Interviewer: The target is a response regulator, with this sequence: MTDPGLQPLLQTVYLVEDDAAVREALCDLLESAGMRVERFASAEELLASLHADMPGCLVADVRLPGLSGMELQAKLAETGLTIPIIIMTAHGDIPMVRKALKAGAVEFLTKPFQDSELLQAIDQAFAVDRARRQAEGIMRSLAARYDSLSARERQVMELVTDGMMNKEIADEISLSIVTVKLYRKQVMEKMQADSLADLVKMRQKLESLEK

The starting minibinder is: MSREEIRNVIESIFRILDEGPSEDNLEEAEKLYELVEEAAKESPSQELEDLLYALKIIIIFAS

Backbone model:
Amino acid sequence: MTDPGLQPLLQTVYLVEDDAAVREALCDLLESAGMRVERFASAEELLASLHADMPGCLVADVRLPGLSGMELQAKLAETGLTIPIIIMTAHGDIPMVRKALKAGAVEFLTKPFQDSELLQAIDQAFAVDRARRQAEGIMRSLAARYDSLSARERQVMELVTDGMMNKEIADEISLSIVTVKLYRKQVMEKMQADSLADLVKMRQKLESLEK
Amino acid sequence: MSREEIRNVIESIFRILDEGPSEDNLEEAEKLYELVEEAAKESPSQELEDLLYALKIIIIFAS
């Protein structure tokens, strides 16, 4: 097993369309292209189903009864979700499109559009989502190793990577030198660090990612 | 950035992630970051921000 964090990613199209016939036709198209689809009749229904991990992309009509597609986009931005959003818009909705571009630009499909245009927009959104998530997996692997340290082990890691000698660390946190050496060994093992220099680099990477 | 240029960046990201760190891959990731960053300054988009995030992580871990 080369990397357990690289298991196949199941990406879903989250489709928001109030017209049942249009929703079923779009769902049939997407499923015939091999995509997994979850369908919603309203923005409110989608918002009630949100959870932290939604691999894939959102496809929503700009004009919906109740919350519009633009209002949905705004609410999703407030939640901090990083799901790519594709807005389906009519020609007469150009002012809404300009507003969306100012608010952090989403992908748009202007009606009428070809089936291939929708499929291409989704394929690109999926690829971007995969690229972001795969890179994130590398960071999460390091973060998970750090999170596996006890509070005492994190203290020792911080002081060791600050350049303190074992005696200084022992005095600082009121432990014996023997106990500090044992904590250093455990930190190196849990962090999978090959050297002090490697551990210092790991701390720097964790700090860079917090920015 | 055109759709084709974005696709090329994505393909490069996947190749670099698959190959792992190297001097050539670090240099390439840095060049791609600058290219995407310039495009994002002219025409901000969530898509370009996601690519910058991925490239940032690659650069940090390849250093």
């Amino acid at each position: 097993m080369t990397d357990p964090g690289l298991q196949p990613l199941l990406q879903t199209v989250y489709l928001v369309e109030d017209d049942a016939a249009v929703r079923e036709a779009l769902c049939d198209l997407l499923e015939s292209a091999g995509m997994r689809v979850e369908r919603f009749a309203s923005a409110e229904e989608l918002l009630a189903s949100l959870h932290a991990d939604m691999p894939g992309c959102l496809v929503a009509d700009v004009r919906l009864p109740g919350l519009s597609g633009m209002e949905l986009q705004a609410k999703l931005a407030e939640t901090g979700l990083t799901i790519p959003i594709i807005i389906m818009t009519a020609h007469g909705d150009i002012p809404m499109v300009r507003k969306a571009l100012k608010a952090g630009a989403v992908e748009f499909l202007t009606k009428p559009f070809q089936d291939s245009e929708l499929l291409q927009a989704i394929d690109q959104a999926f690829a971007v989502d995969r690229a972001r998530r795969q890179a994130e997996g590398i960071m999460r692997s390091l973060a998970a190793r750090y999170d596996s340290l006890s509070a005492r082990e994190r203290q020792v890691m911080e002081l060791v990577t600050d350049g303190m000698m074992n005696k200084e660390i022992a005095d600082e946190i009121s432990l014996s030198i023997v106990t500090v050496k044992l904590y250093r060994k455990q930190v190196m093992e849990k962090m999978q660090a090959d050297s002090l220099a490697d551990l210092v680099k790991m701390r720097q990477k964790l700090e860079s990612l917090e920015k | 950035m055109s759709r084709e240029e974005i696709r090329n960046v994505i393909e490069s990201i996947f190749r670099i992630l698959d190959e792992g760190p190297s001097e050539d891959n670090l240099e390439e990731a840095e060049k791609l970051y600058e290219l995407v960053e310039e495009a994002a300054k002219e025409s901000p988009s969530q898509e370009l921000e996601d690519l910058l995030y991925a490239l940032k992580i690659i650069i940090i871990f390849a250093s």

Designer: All structures and outcomes here are computed predictions, not laboratory measurements.

Interviewer: The first trial changes the binder's leucine 17 to arginine and alanine 54 to leucine. Leu17 rests on the target's Gln134, while Ala54 grazes Ala131, Arg132 and Ala135. How would binding shift?

Designer: It would likely weaken greatly, and no reliable pose emerges. Arginine may be too polar here, or leucine too bulky, but the effects can't be separated. The starting binder remains the working design.

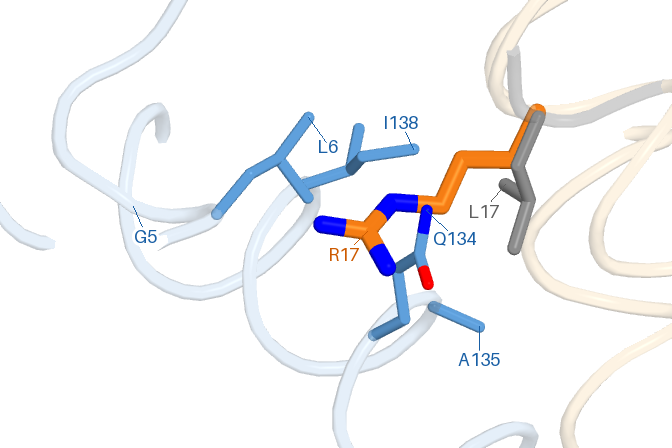
Leucine 17 to arginine, overlaid on the earlier pose near Gln134, Ala135 and Ile138, with the old side chain gray, the new orange and target residues blue. Each close-up shows one of several predicted models, with close polar atoms joined by dashes; some don't hold up in repeat predictions, and the text doesn't count them.

Interviewer: How would you describe the impact of isoleucine 6 to alanine with isoleucine 10 to threonine? Ile6 lies against the target's Gln124, and Ile10 against Ala127 and Val128.

Designer: Negative, most likely, and the binder's placement becomes uncertain. Both mutations remove hydrophobic surface from the first helix, and either could be responsible.

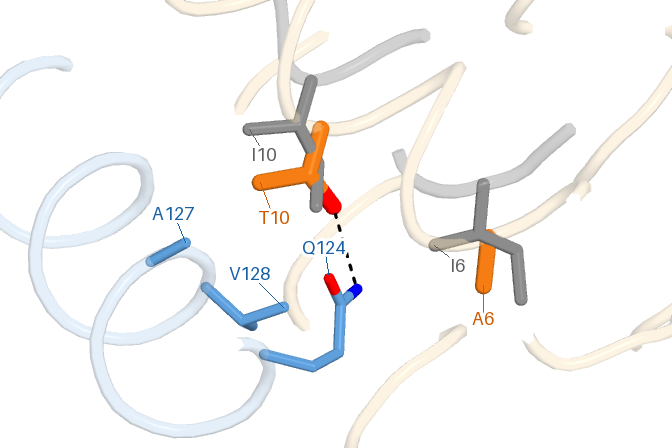
Isoleucine 6 to alanine and isoleucine 10 to threonine, by the target's Gln124, Ala127 and Val128.

Interviewer: Next come leucine 17 to threonine, at the Gln134 contact, and phenylalanine 61 to valine. Phe61 nestles among the target's Ile138, Met139, Leu142, Lys205 and Leu209. Does the binder attach better?

Designer: No, it is predicted to attach far less well, with no dependable pose. Valine probably underfills that largely hydrophobic patch, though threonine may also hurt.

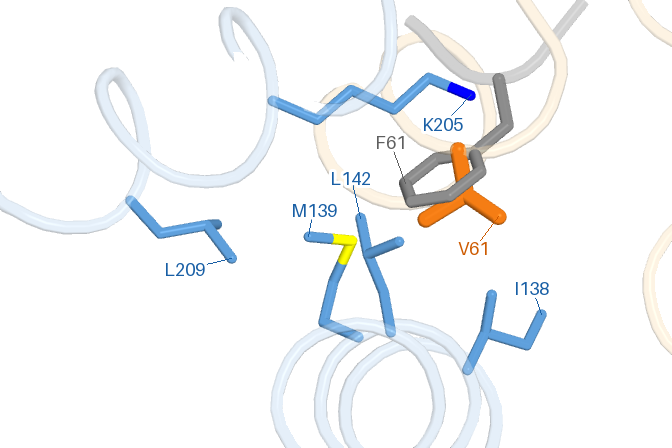
Phenylalanine 61 to valine, among the target's Ile138, Met139, Leu142, Lys205 and Leu209.

Interviewer: The binder's Glu47 hydrogen-bonds to the target's Gln124 and leans on it and Val128. How does glutamate 47 to alanine affect the thermodynamic favourability of binding?

Designer: It is predicted to go up, so this becomes the working design. Alanine only brushes those residues. Perhaps the hydrogen bond does not repay the cost of stripping water from a charge beside valine.

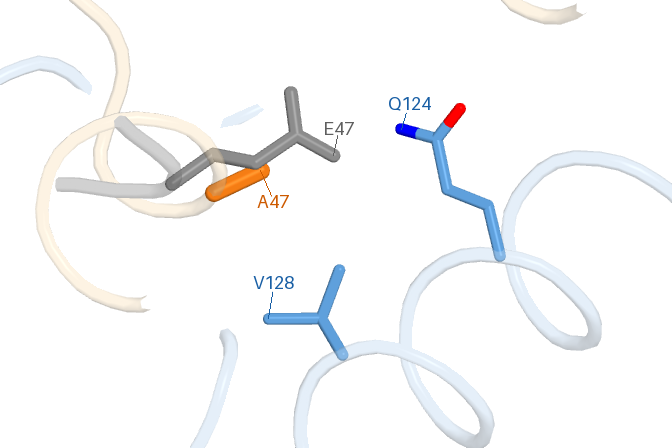
Glutamate 47 to alanine, beside the target's Gln124 and Val128.

Interviewer: How would binding shift with arginine 3 to aspartate and phenylalanine 61 to leucine? Arg3 forms a salt bridge with the target's Glu107 and touches Ala121; Phe61 occupies its hydrophobic patch.

Designer: It would probably weaken sharply, leaving no trustworthy pose. Aspartate could repel Glu107, and leucine may cover less of the patch. Neither is tested alone.

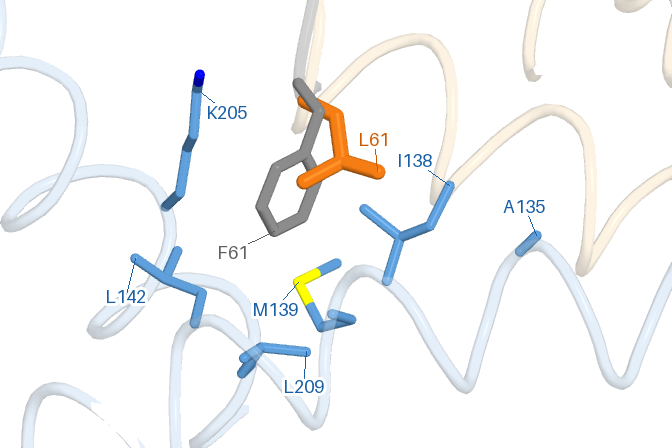
Phenylalanine 61 to leucine, near the target's Ile138, Met139, Leu142 and Leu209.

Interviewer: What is the impact of glutamine 46 to tyrosine? Gln46 makes a backbone-to-backbone hydrogen bond with the target's Ala105.

Designer: Strongly negative, most likely. Tyrosine keeps that bond, adds one to the target's Gln73, and presses against Ile85, Ala105 and Val106. Those contacts don't explain the loss, though a ring may fit awkwardly here.

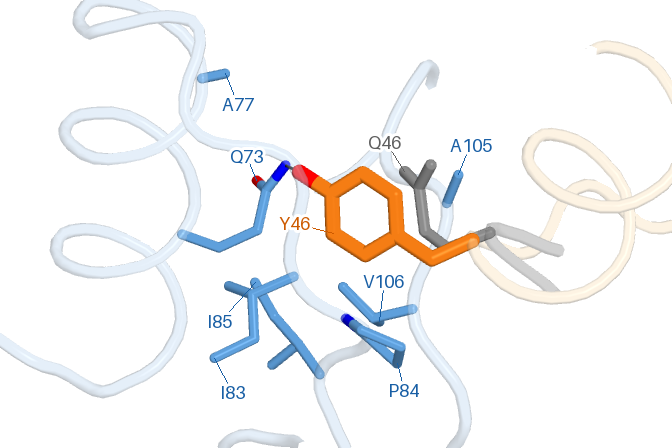
Glutamine 46 to tyrosine, near the target's Gln73, Ile85, Ala105 and Val106.

Interviewer: Now lysine 41 to alanine and aspartate 50 to methionine. Lys41 has no lasting target contact; Asp50 touches Val128 and Arg132, forming a salt bridge with the latter. Does the binder attach better?

Designer: Yes, it is predicted to, and both mutations enter the working design. Ala41 stays clear, while Met50 lies against the target's Pro84, Val128 and Arg132. The binder's Gln46 gains contact with Pro84 and a hydrogen bond to Ile85's backbone, and Arg3 bonds to Gln124. Nonpolar packing may outweigh the lost salt bridge, although Ala41 could contribute.

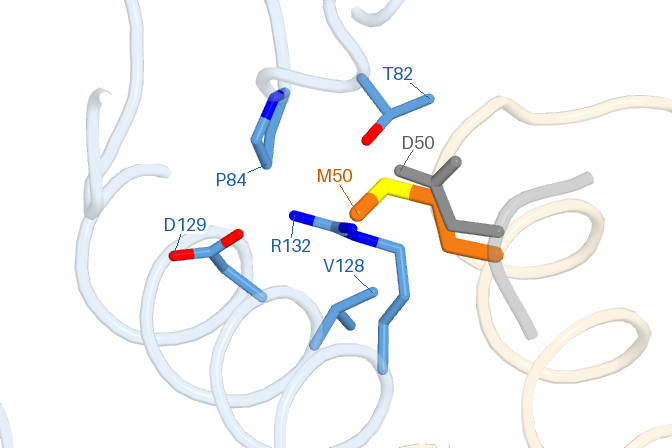
Aspartate 50 to methionine, by the target's Pro84, Val128 and Arg132.

Interviewer: How is favourability affected by glutamate 49 to aspartate and leucine 51 to tyrosine? Glu49 skims the target's Ala105, and Leu51 sits on Val128.

Designer: It is expected to fall steeply, with no convincing pose. Tyrosine might crowd Val128, or aspartate might destabilize the binder's helix.

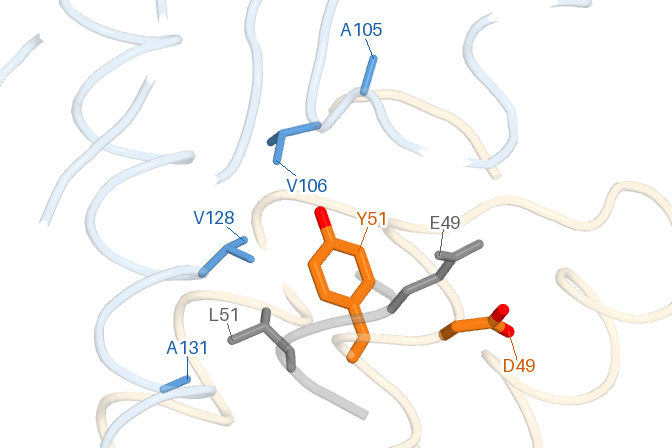
Glutamate 49 to aspartate and leucine 51 to tyrosine, near the target's Ala105, Val106, Val128 and Ala131.

Interviewer: The binder's Val9 has no steady contact with the target. How would binding shift with valine 9 to isoleucine?

Designer: It would probably not shift. Isoleucine also stays off the interface, so its extra carbon presumably matters little. The working design keeps valine.

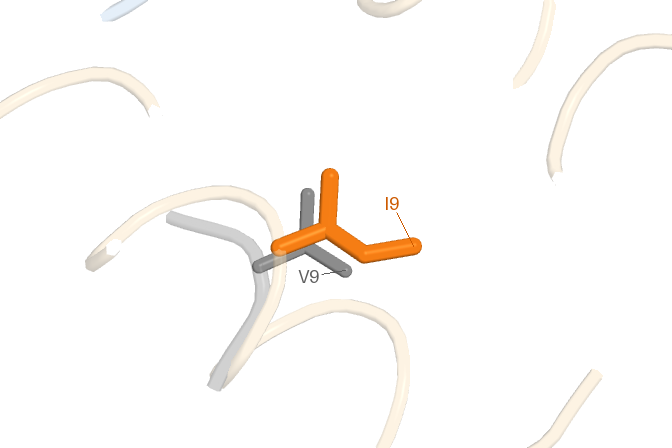
Valine 9 to isoleucine, with no target residue close enough to draw.

Interviewer: What is the impact of isoleucine 6 to serine with phenylalanine 14 to leucine? Ile6 meets the target's Gln124, and Phe14 covers Arg130, Ala131 and Gln134.

Designer: Positive, most likely, and both carry forward. Ser6 hardly reaches Gln124, while Leu14 retains Arg130 and Ala131. The binder's Ile10 picks up Gln124, Leu17 gains Ala131 and Pro21 gains Ile138, although Arg3 loses its bond to Gln124 and Ile57 leaves Glu136. The smaller pair may let the first helix settle more snugly.

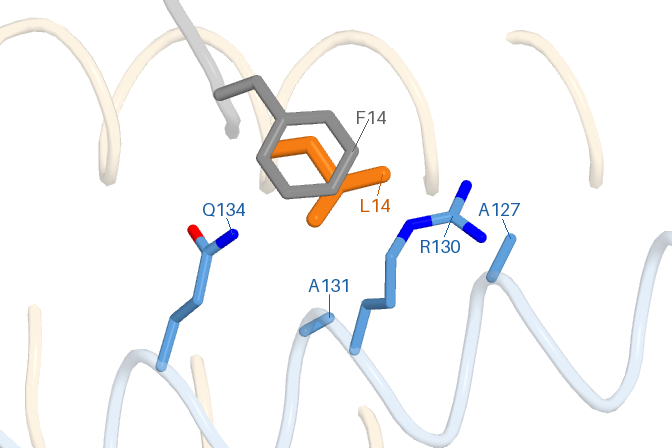
Phenylalanine 14 to leucine, beside the target's Arg130, Ala131 and Gln134.

Interviewer: Does the binder attach better after glutamine 46 to tryptophan and isoleucine 60 to glutamine? Gln46 now hydrogen-bonds to the target's backbone at Ile83 and Ile85, and Ile60 rests on Lys205, Ser208 and Leu209.

Designer: No, much less well, by prediction. Trp46 contacts Ala77, Ile85 and Gly104 but loses those bonds, and Gln60 only grazes Lys205 and Ser208. Either loss could matter, though tyrosine's result also suggests that large rings suit position 46 poorly.

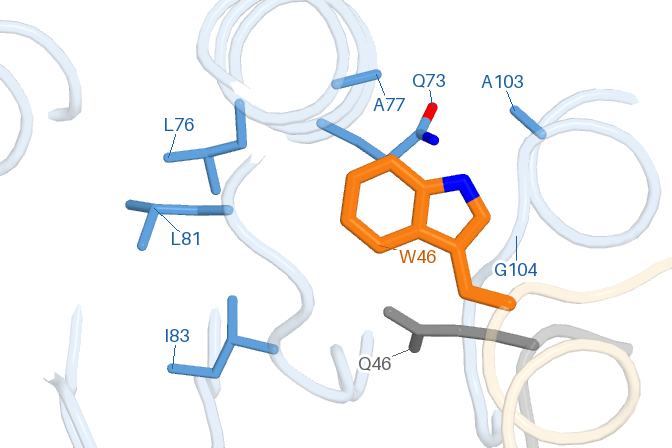
Glutamine 46 to tryptophan, near the target's Ala77, Ile83 and Gly104.

Interviewer: How does leucine 14 to valine affect favourability, given that Leu14 lies on the target's Arg130 and Ala131?

Designer: It is predicted to drop a long way. Valine scarcely meets Ala127 and Ala131, and a new hydrogen bond from the binder's Leu17 backbone to Gln134 doesn't compensate. This position seems to need the reach that leucine and phenylalanine offer.

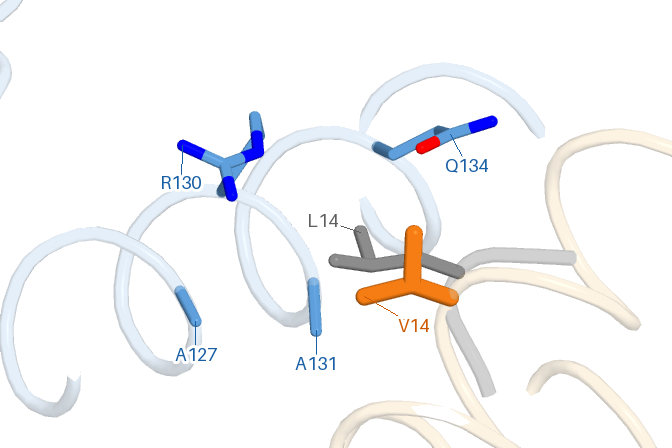
Leucine 14 to valine, by the target's Ala127, Arg130 and Ala131.

Interviewer: How would binding shift with isoleucine 10 to valine and glutamate 37 to serine? Ile10 touches the target's Gln124, Ala127 and Val128; Glu37 has no persistent contact.

Designer: It would probably strengthen, and the working design takes both. Val10 keeps Ala127 and Val128 but releases Gln124, while Ser37 remains off the interface. A compact hydrophobic group appears sufficient at 10, but the contacts don't explain the gain.

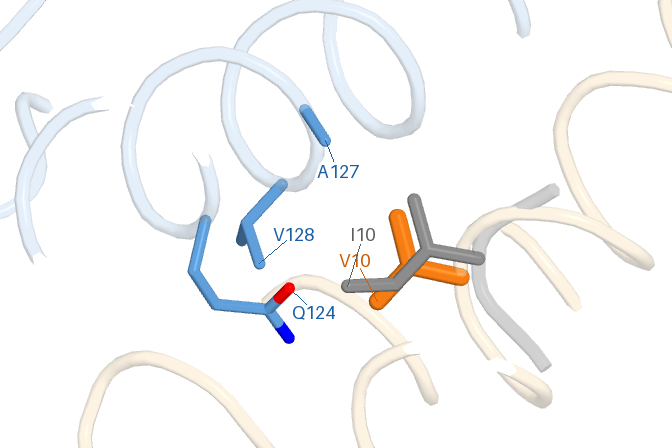
Isoleucine 10 to valine, near the target's Gln124, Ala127 and Val128.

Interviewer: What is the impact of leucine 17 to glutamate? Leu17 now spans the target's Ala131, Gln134 and Ala135.

Designer: Very negative, most likely. Glutamate still touches Ala131 and Gln134 and hydrogen-bonds to Ala135's backbone, but the binder's Pro21 loses Ile138 and Met50 loses Ile83. This alanine-rich surface probably prefers a nonpolar partner, consistent with the arginine and threonine trials.

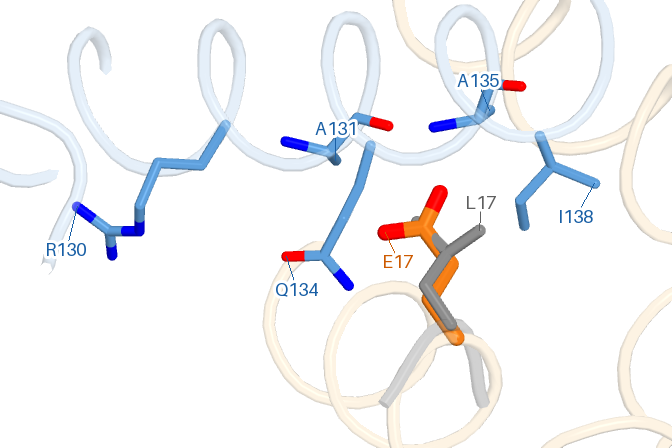
Leucine 17 to glutamate, beside the target's Ala131, Gln134 and Ala135.

Interviewer: Does the binder attach better after arginine 7 to proline and proline 44 to isoleucine? Arg7 brushes the target's Gln124, and Pro44, in a loop, skims Lys102 and Ala105.

Designer: No, it is expected to attach far less well. Neither new residue holds a contact, and the pose moves. The binder's Glu42 forms a salt bridge with Lys99 and Ser45 bonds to Glu107, but Gln46 loses its links to Ile85, Ala105 and Val106. Adding proline could distort the helix, while removing one could loosen the loop.

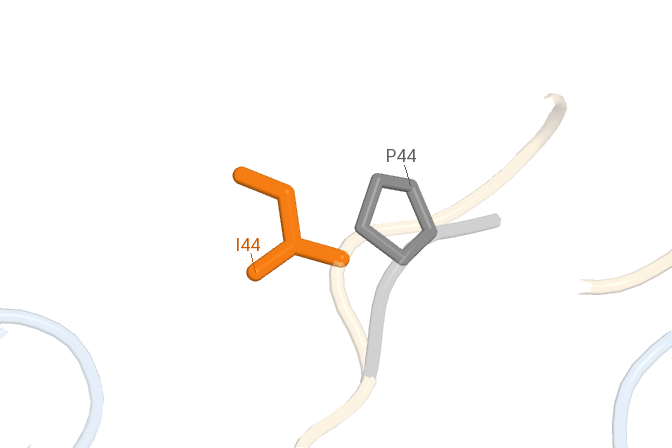
Proline 44 to isoleucine, with the old binder overlaid on the new pose and no target residue close enough to draw.

Interviewer: How is favourability affected by arginine 7 to aspartate with alanine 54 to lysine? Both original residues touch the target lightly, Arg7 at Gln124 and Ala54 at Ala131, Arg132 and Ala135.

Designer: It is predicted to plunge, with no reliable pose. Like leucine, lysine may be too large for position 54, though both come paired with another mutation.

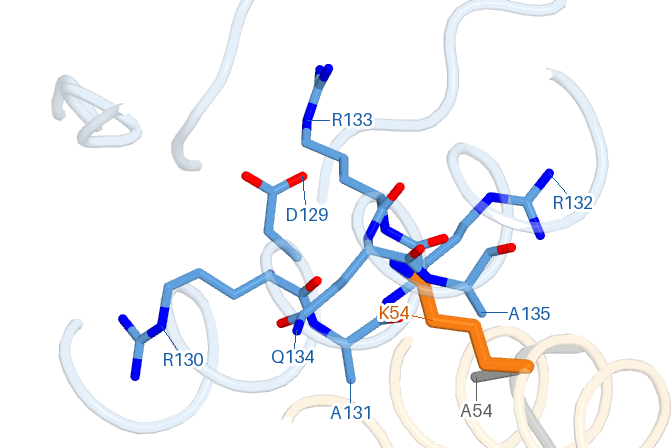
Alanine 54 to lysine, overlaid on the earlier pose near the target's Ala131, Arg132 and Ala135.

Interviewer: Which design is best overall?

Designer: The one carrying Ser6, Val10, Leu14, Ser37, Ala41, Ala47 and Met50. It is predicted to bind far better than the start, with a confidently modelled interface.

Its sequence is: MSREESRNVVESILRILDEGPSEDNLEEAEKLYELVSEAAAESPSQALEMLLYALKIIIIFAS

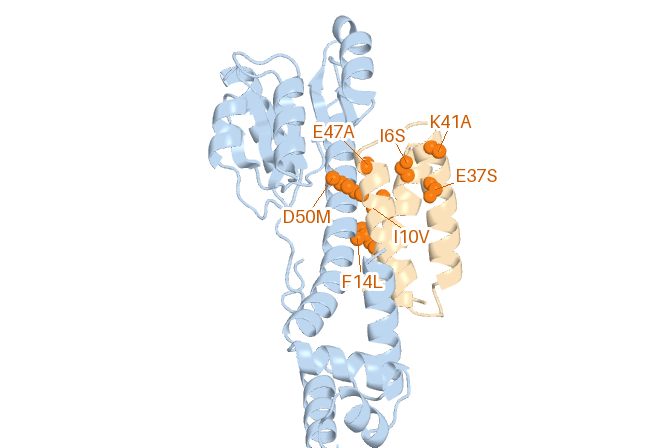
The final complex, with the target pale blue, the binder pale orange and the mutated side chains as orange spheres.

Interviewer: What does this target want from a binder?

Designer: The predictions favor nonpolar side chains of well-matched size. On the binder's first helix, Val10, Leu14 and Leu17 follow the target from Ala127 to Ala135. On the third, Ala47, Met50 and Leu51 gather around Val128, Tyr53 rests on Arg132 and Glu136, and Ile57, Ile60 and Phe61 cover the patch around Met139 and Leu209. Gln46 supplies hydrogen bonds to the target's backbone.

They disfavor glutamate at binder positions 17 and 47, valine at 14 and a large ring at 46. Less certainly, since the evidence comes from paired mutations, avoid enlarging 51 or 54, shrinking 61, making 10 or 60 polar, reversing the charge at 3, or putting proline in the first helix.